Antibody variants against ribosomal protein L29

The target is bacterial 50S ribosomal protein L29: MTERKIIYEENPEDVETLEDLAAKFEAKIEILLQQIQRAPTVKLKDEAIQQISRLRKKLRERLKQFGN

The starting antibody Fv, with heavy and light chains each numbered sequentially: VH: EVQLVESGGGLVQPKGSLKLSCAASGFTFSSYNMNWVRQAPGKGLEWVARIEYKSLNYATYYADSVKDRFTISRDDSQSMLYLQMNNLKTEDTAMYYCVREREPQRKWEYGFVLEYWGQGTLVTVSA VL: DIQMTQSTSSLSASLGDRVTISCRASQDTGDEVNWYQQKPDGTVKVLIYYTDELASGVPSRFSGSGSGTDYSLTISNLEQEDIATYFCQQAYNLFVTFGGGTKLEIK

Here is the predicted structure of the unmutated complex.
Amino acid sequence: MTERKIIYEENPEDVETLEDLAAKFEAKIEILLQQIQRAPTVKLKDEAIQQISRLRKKLRERLKQFGN
Amino acid sequence: EVQLVESGGGLVQPKGSLKLSCAASGFTFSSYNMNWVRQAPGKGLEWVARIEYKSLNYATYYADSVKDRFTISRDDSQSMLYLQMNNLKTEDTAMYYCVREREPQRKWEYGFVLEYWGQGTLVTVSA
Amino acid sequence: DIQMTQSTSSLSASLGDRVTISCRASQDTGDEVNWYQQKPDGTVKVLIYYTDELASGVPSRFSGSGSGTDYSLTISNLEQEDIATYFCQQAYNLFVTFGGGTKLEIK
Repeated sequence: MTERKIIYEENPEDVETLEDLAAKFEAKIEILLQQIQRAPTVKLKDEAIQQISRLRKKLRERLKQFGN
Repeated sequence: EVQLVESGGGLVQPKGSLKLSCAASGFTFSSYNMNWVRQAPGKGLEWVARIEYKSLNYATYYADSVKDRFTISRDDSQSMLYLQMNNLKTEDTAMYYCVREREPQRKWEYGFVLEYWGQGTLVTVSA
Repeated sequence: DIQMTQSTSSLSASLGDRVTISCRASQDTGDEVNWYQQKPDGTVKVLIYYTDELASGVPSRFSGSGSGTDYSLTISNLEQEDIATYFCQQAYNLFVTFGGGTKLEIK
């Protein structure tokens, strides 16, 4: 199974707080939501939605680590 | 307190048309994406159509089984959701549910969560 | 198209039992799986969203788990009110799809 390229990287050294991490992910997700709105095809909308899902999964995993 | 009340179901012949309505109350209707989901007798749930709210330009999406025959629409001033069903087939016989999506608490919670469901309205397509 | 398969269509258990309902996706869904309960009178409500997040007002005896293509709903300490049909649903793309449902009955 081919690993999808990740446009967004997590870099712990660049994140000072849990809220800084969440804000960075929110900014990326907002851009993707706008891309969904402007996408000319269902395929491009689906690709953006799947990128949001991957970012959301990463953020949730990171939030669980900080909350524990 | 959230209420979704469907109406407009009934008996119709094949190739006929029917328009379903859903009256929403107890929440700010214009802030939510809305869906229709149906269930044929003795069968599982099938998503039918989705209409997004104003900030997402009222974009619409349809299941392949109903595309080009059904039209989802909304009237935010009256808090109403609609489903225009044309060229009906016996396979369209089902209970039709009006469904409100969850509003994300945080932006990263974007997803298609079908949070509140109406009681449904029955559509029977029979010769 | 992402197909969701609930291989068990009907399940019978006793009050107090622990029950696990399975759901398999035809491809990775990124943990974007929700669970719904449909009571015998037809009413439907969401139980679990995003694999393991309990919806408001849902008893803690309900829980969800999974990743990739394999997901499950667990009901601990089964009660009479849990008689229902349970559906999984993927939310990984624009086209919502449901599993076929698992009808739970109490012996």

All structures and outcomes here are computed predictions, and none has been confirmed by experiment.

Variant 1. The change is heavy p.Trp108Tyr, in CDR-H3, where the tryptophan lies against target Ala22, Glu26 and Leu59 and makes a backbone hydrogen bond to Arg56. Predicted affinity decreases relative to the incumbent, which for now is the starting design. The variant cannot be placed reliably, so its contacts are unknown, but the smaller, more polar ring may cover this surface less well.

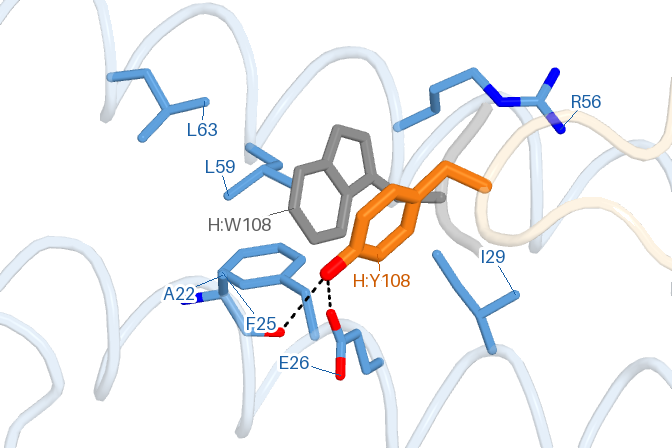
Heavy p.Trp108Tyr, old side chain gray and new one orange, with target residues including Ala22, Glu26, Arg56 and Leu59 in blue. Throughout, dashed lines are the polar contacts of just the one model drawn; a bond that most other predictions lack is treated as absent in the text.

Variant 2. Next door, heavy p.Lys107Arg replaces a lysine that forms a salt bridge with target Glu30. The change is predicted to be affinity-neutral. Keeping the positive charge may be enough, although the pose is too uncertain to say whether the bridge survives. The incumbent stays.

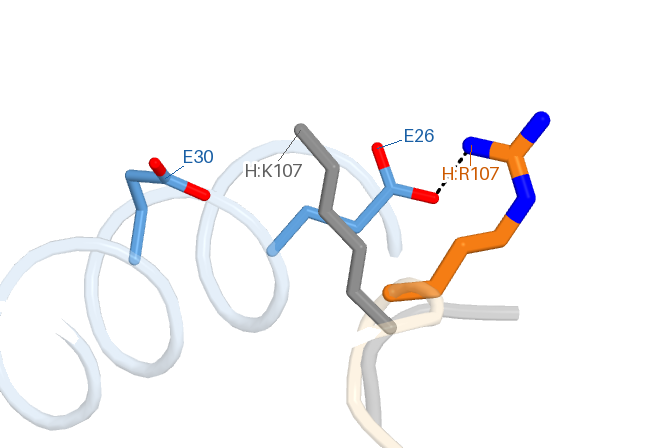
Heavy p.Lys107Arg with target Glu26 and Glu30.

Variant 3. Light p.Leu94Phe alters a CDR-L3 leucine that rests against target Lys45, Asp46 and Ile49, its backbone hydrogen-bonded to Asp46. When the change is modeled, the complex is destabilized. No dependable pose emerges, so it is only a guess that the rigid ring is too bulky here. Leucine is kept.

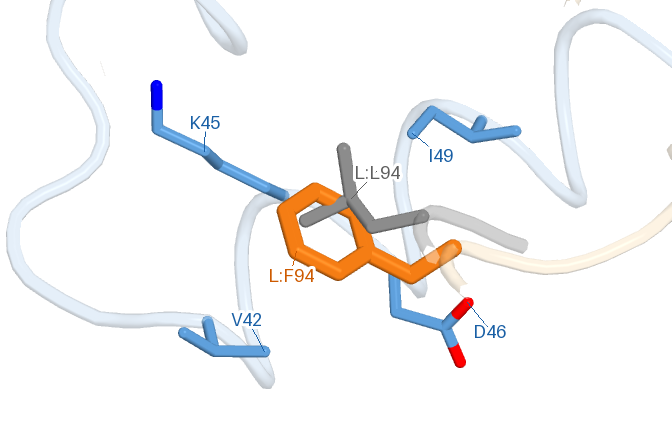
Light p.Leu94Phe with target Val42, Lys45, Asp46 and Ile49.

Variant 4. Heavy p.Arg106Leu replaces a CDR-H3 arginine that has no persistent contact with the target. Predicted affinity matches the incumbent's. The leucine finds no partner either, which probably explains the indifference. A salt bridge appears elsewhere, between heavy Glu52 and target Lys45, but the change is not adopted.

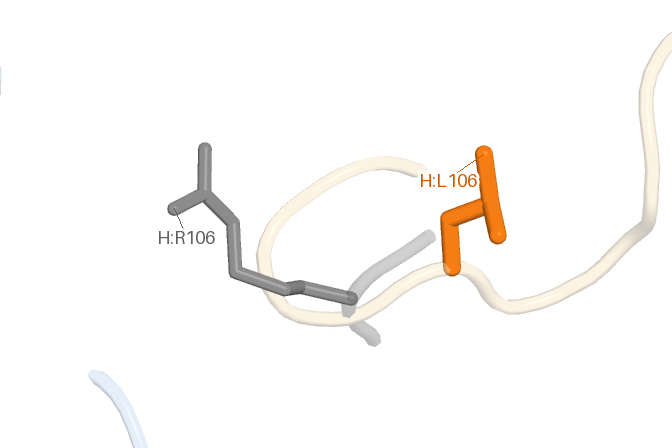
Heavy p.Arg106Leu, with the old binder laid onto the new pose and no target residue near enough to draw.

Variant 5. In CDR-L2, light p.Tyr50Met removes a ring that lies along target Arg56 and Arg60 and hydrogen-bonds to the backbone of Lys57. The prediction classes it as affinity-neutral. Methionine loses the hydrogen bond but still touches both arginines, while light Asp31 gains a salt bridge to target Arg60 and light Tyr92 a hydrogen bond to target Arg54. The ring seems dispensable, though with nothing gained overall, tyrosine stays.

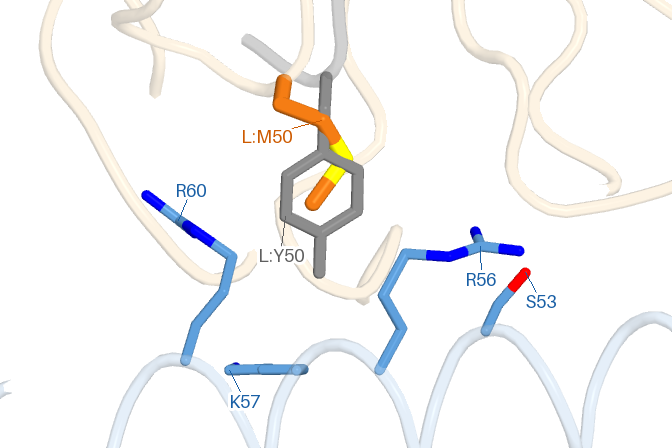
Light p.Tyr50Met with target Ser53, Arg56, Lys57 and Arg60.

Variant 6. Light p.Asn93Ser shortens a CDR-L3 side chain that touches target Asp46 without hydrogen-bonding to it. The modeled complex is greatly stabilized. Serine does make that hydrogen bond, presumably because its short reach puts the hydroxyl where the carboxylate can accept it. Light Phe95 also settles against target Asp46 and light Tyr92 bonds to target Arg54, while heavy Tyr110 leaves target Leu33. This becomes the incumbent.

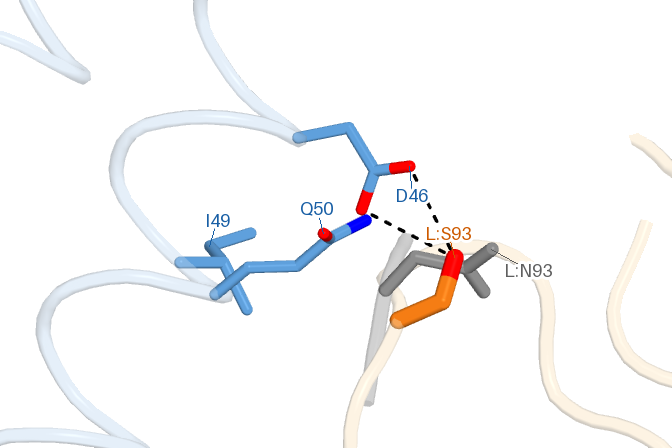
Light p.Asn93Ser with target Asp46, Ile49 and Gln50.

Variant 7. Heavy p.Arg102Lys and light p.Gly30Ser come together. The CDR-H3 arginine has no lasting target contact, and the CDR-L1 glycine only grazes target Ser53 and Lys57. Predicted affinity increases over the incumbent. Heavy Lys102 stays clear of the target, whereas light Ser30 now sits against Ser53 and Lys57, plausibly filling a small gap. CDR-H3 contacts shift too, with heavy Glu109 gaining a backbone hydrogen bond to target Arg60 and heavy Trp108 losing its bond to target Arg56. Neither change can be credited alone, and both are carried forward.

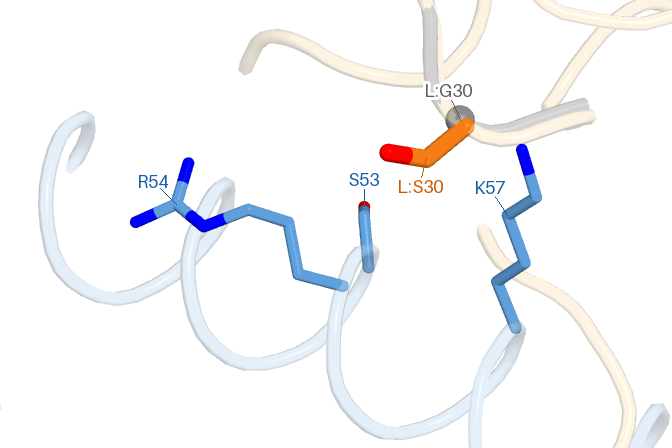
Light p.Gly30Ser with target Ser53, Arg54 and Lys57.

Variant 8. Heavy p.Gly111Asn adds a side chain where CDR-H3 just brushes target Arg56. Predicted affinity is about level with the incumbent's. The asparagine makes no stable contact. Heavy Trp108 trades target Glu26, Leu59 and Leu63 for Leu33, and heavy Tyr110 reaches target Ile36, so the loop may simply exchange one comparable arrangement for another. Glycine is retained.

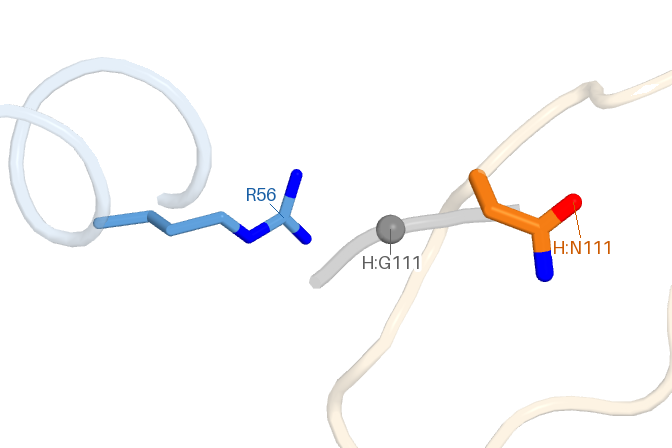
Heavy p.Gly111Asn with target Arg56.

Variant 9. Light p.Tyr50Glu replaces the tyrosine, which in the incumbent contacts target Arg60 and hydrogen-bonds to the Lys57 backbone. The change is predicted to be affinity-reducing. Glutamate touches Arg60 without forming a salt bridge, and the backbone bond is gone. Since methionine also gave up that bond at no cost, charge is the likelier problem: light Asp31, Glu32, Asp52 and Glu53 already make this region acidic. The incumbent stands.

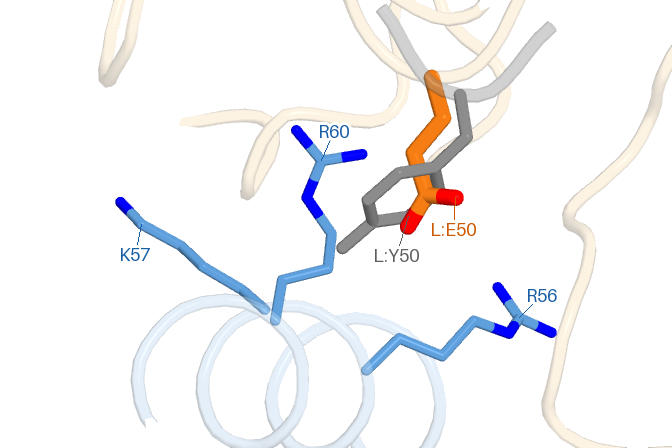
Light p.Tyr50Glu with target Arg56, Lys57 and Arg60.

Variant 10. Light p.Tyr50Glu is now paired with light p.Tyr92Asp. Tyr50 contacts target Lys57 and Arg60 as before, while Tyr92, in CDR-L3, spans target Gln50, Ser53 and Arg54 and hydrogen-bonds to the last. When the pair is modeled, the complex is severely destabilized. This happens even though light Glu50 now forms salt bridges with target Arg56 and Arg60. Light Asp92 touches target Gln50 and bonds to Ser53 but loses Arg54. Comparison with variant 9 suggests that the extra damage comes from trading a broad ring for yet another acid. Both changes are dropped.

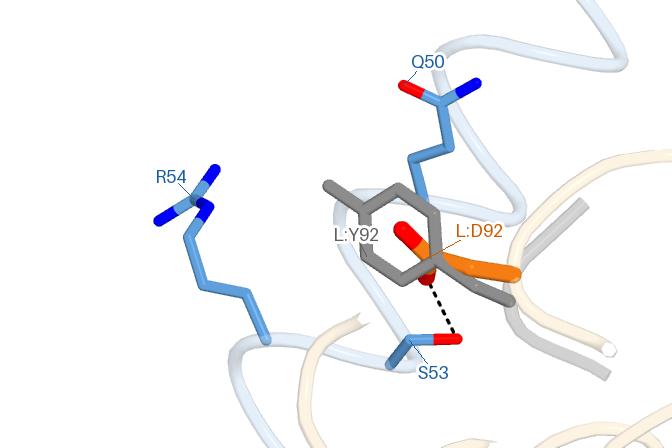
Light p.Tyr92Asp with target Gln50, Ser53 and Arg54.

Variant 11. Light p.Ser30Arg puts a long, basic side chain in place of the serine lying against target Ser53 and Lys57. Predicted affinity falls below the incumbent's. The arginine contacts target Arg54 and Lys57, bringing its positive charge close to that of Arg54, so repulsion is a likely cause. Heavy Glu109 and Tyr110 also lose backbone hydrogen bonds to the target. Serine stays.

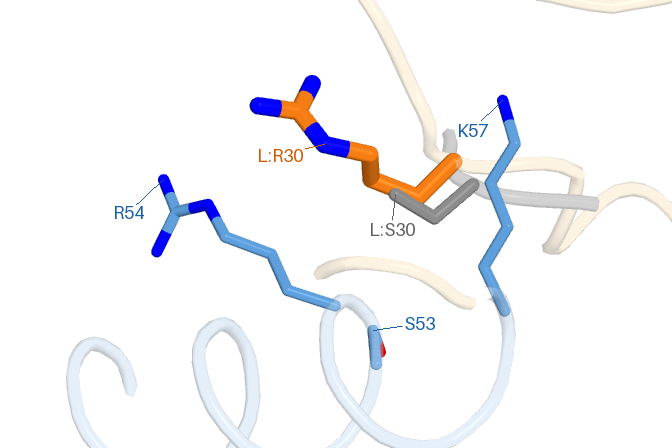
Light p.Ser30Arg with target Ser53, Arg54 and Lys57.

Variant 12. Light p.Ser93Asn restores the starting residue in place of the serine hydrogen-bonded to target Asp46. The prediction classes it as strongly affinity-reducing. Asparagine again touches Asp46 without bonding to it. This mirrors variant 6 in a different background and supports the inference that a well-placed hydroxyl matters here. The incumbent keeps its serine.

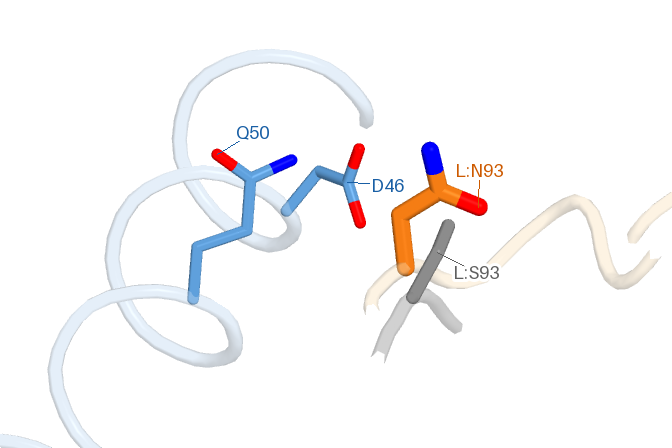
Light p.Ser93Asn with target Asp46 and Gln50.

Variant 13. Light p.Tyr50Thr puts a small polar residue in place of the ring that contacts target Arg60 and bonds to the Lys57 backbone. The modeled complex is essentially unaffected. Threonine hydrogen-bonds to target Arg56 and makes a backbone hydrogen bond with Arg60, while light Glu32 loses its bond to target Ser53. As with methionine, an uncharged replacement appears to be tolerated, but it is not adopted.

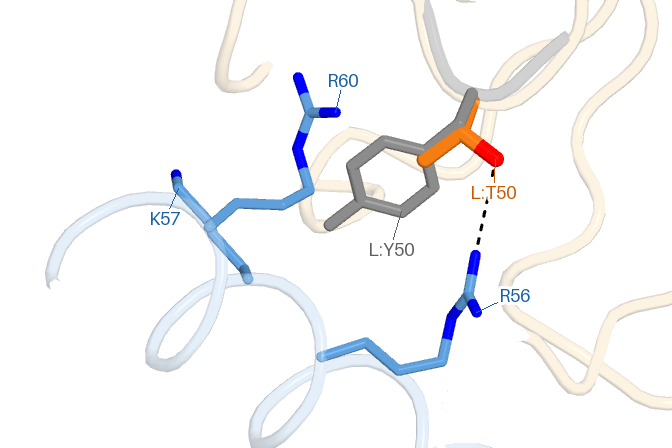
Light p.Tyr50Thr with target Arg56, Lys57 and Arg60.

Variant 14. Heavy p.Arg106Tyr accompanies light p.Ser30Gly. In this incumbent the arginine has a salt bridge with target Glu26, and the serine rests on target Ser53 and Lys57. Predicted affinity decreases. Heavy Tyr106 has no steady partner, and light Gly30 hardly reaches the target. Losing the serine's contacts would fit variant 7, and the arginine was dispensable in variant 4, but it had no salt bridge then, so either change could be responsible. Neither is kept.

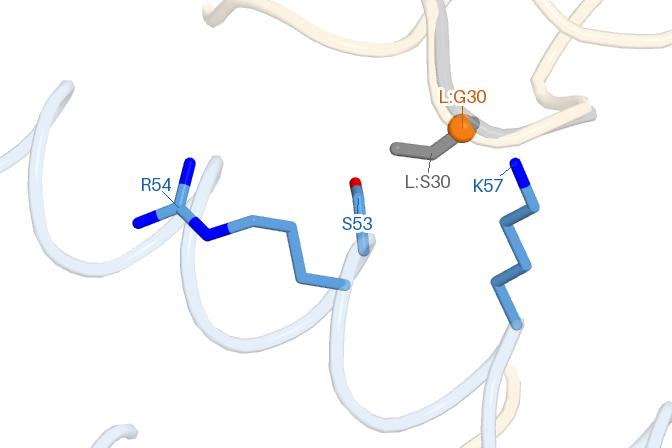
Light p.Ser30Gly with target Ser53, Arg54 and Lys57.

Variant 15. Light p.Tyr50Gln and light p.Glu53Tyr both alter CDR-L2, where Tyr50 contacts target Lys57 and Arg60 and Glu53 forms a salt bridge with Arg60. The pair is predicted to be affinity-neutral. Glutamine bonds to target Arg56 and Arg60 much as threonine did, while the new tyrosine only skims Arg60. Light Asp31 moves its salt bridge from target Lys57 to Arg60, perhaps compensating for the lost glutamate. The incumbent is unchanged.

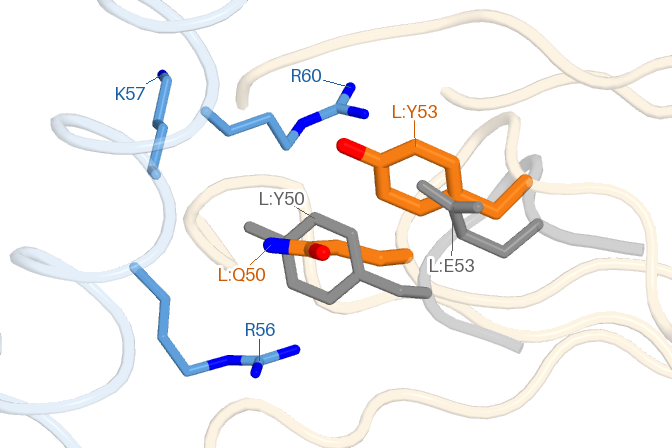
Light p.Tyr50Gln and p.Glu53Tyr with target Arg56, Lys57 and Arg60.

Variant 16. Light p.Asp31Phe replaces a CDR-L1 aspartate that forms a salt bridge with target Lys57. When the change is modeled, the complex is stabilized. The ring lies against both Lys57 and Arg60, whose long aliphatic stems and cationic tips can suit an aromatic partner, and light Asp28 supplies a salt bridge to Lys57. Elsewhere, heavy Glu52 and Tyr61 bond to target Lys45, and heavy Trp108 shifts from target Glu26 and Leu59 toward Phe25, so the gain may not be wholly local. This becomes the incumbent.

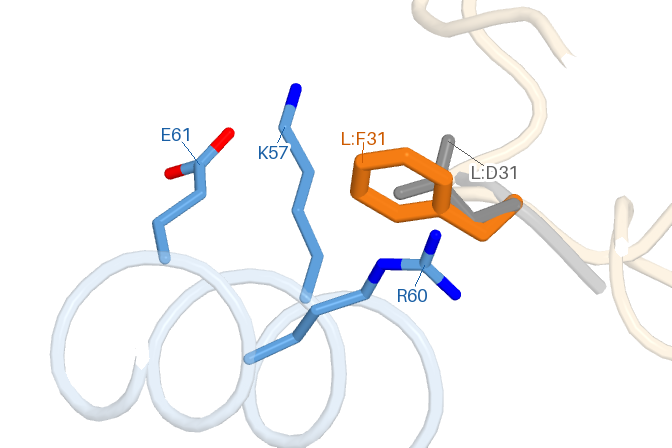
Light p.Asp31Phe with target Lys57, Arg60 and Glu61.

The best design overall is variant 16, which carries heavy p.Arg102Lys with light p.Gly30Ser, p.Asp31Phe and p.Asn93Ser. It is predicted to bind far better than the starting design, although confidence in its modeled interface is only moderate.

Its sequence is: VH: EVQLVESGGGLVQPKGSLKLSCAASGFTFSSYNMNWVRQAPGKGLEWVARIEYKSLNYATYYADSVKDRFTISRDDSQSMLYLQMNNLKTEDTAMYYCVREKEPQRKWEYGFVLEYWGQGTLVTVSA VL: DIQMTQSTSSLSASLGDRVTISCRASQDTSFEVNWYQQKPDGTVKVLIYYTDELASGVPSRFSGSGSGTDYSLTISNLEQEDIATYFCQQAYSLFVTFGGGTKLEIK

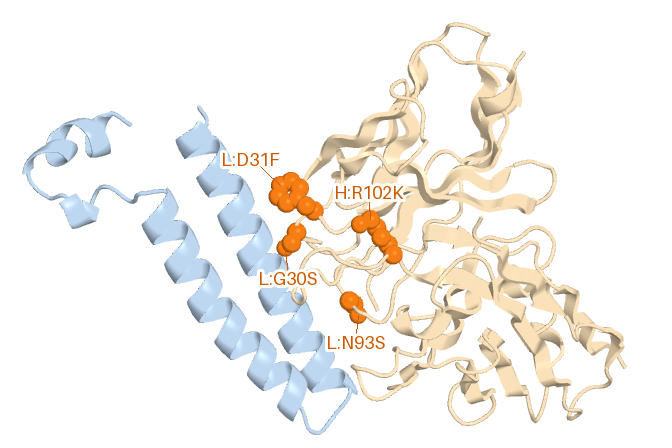
The whole final complex, with the target pale blue, the binder pale orange and side chains that differ from the start as orange spheres.

Against this helical target, the predictions favor large aromatic side chains over the hydrophobic surface formed by Phe25, Ile29, Leu33, Ile36, Ile49 and Ile52. Heavy Trp108, Tyr110 and Phe112 provide them, though only the tryptophan was varied. Around target Val42 and Asp46, the clearest preference is a small hydroxyl at light 93, with leucine at light 94 beside it.

Along target Ser53, Arg54, Arg56, Lys57 and Arg60, the predictions favor tyrosine at light 92, phenylalanine at light 31 and probably serine at light 30, with salt bridges supplied by light Asp28, Glu32 and Asp52. Light 50 tolerates several uncharged side chains. They disfavor asparagine at light 93, arginine at light 30, added acids at light 50 and probably 92, and, with less structural support, tyrosine at heavy 108 or phenylalanine at light 94. Basic as this stretch of the target is, the models favor covering its side chains over adding more negative charge.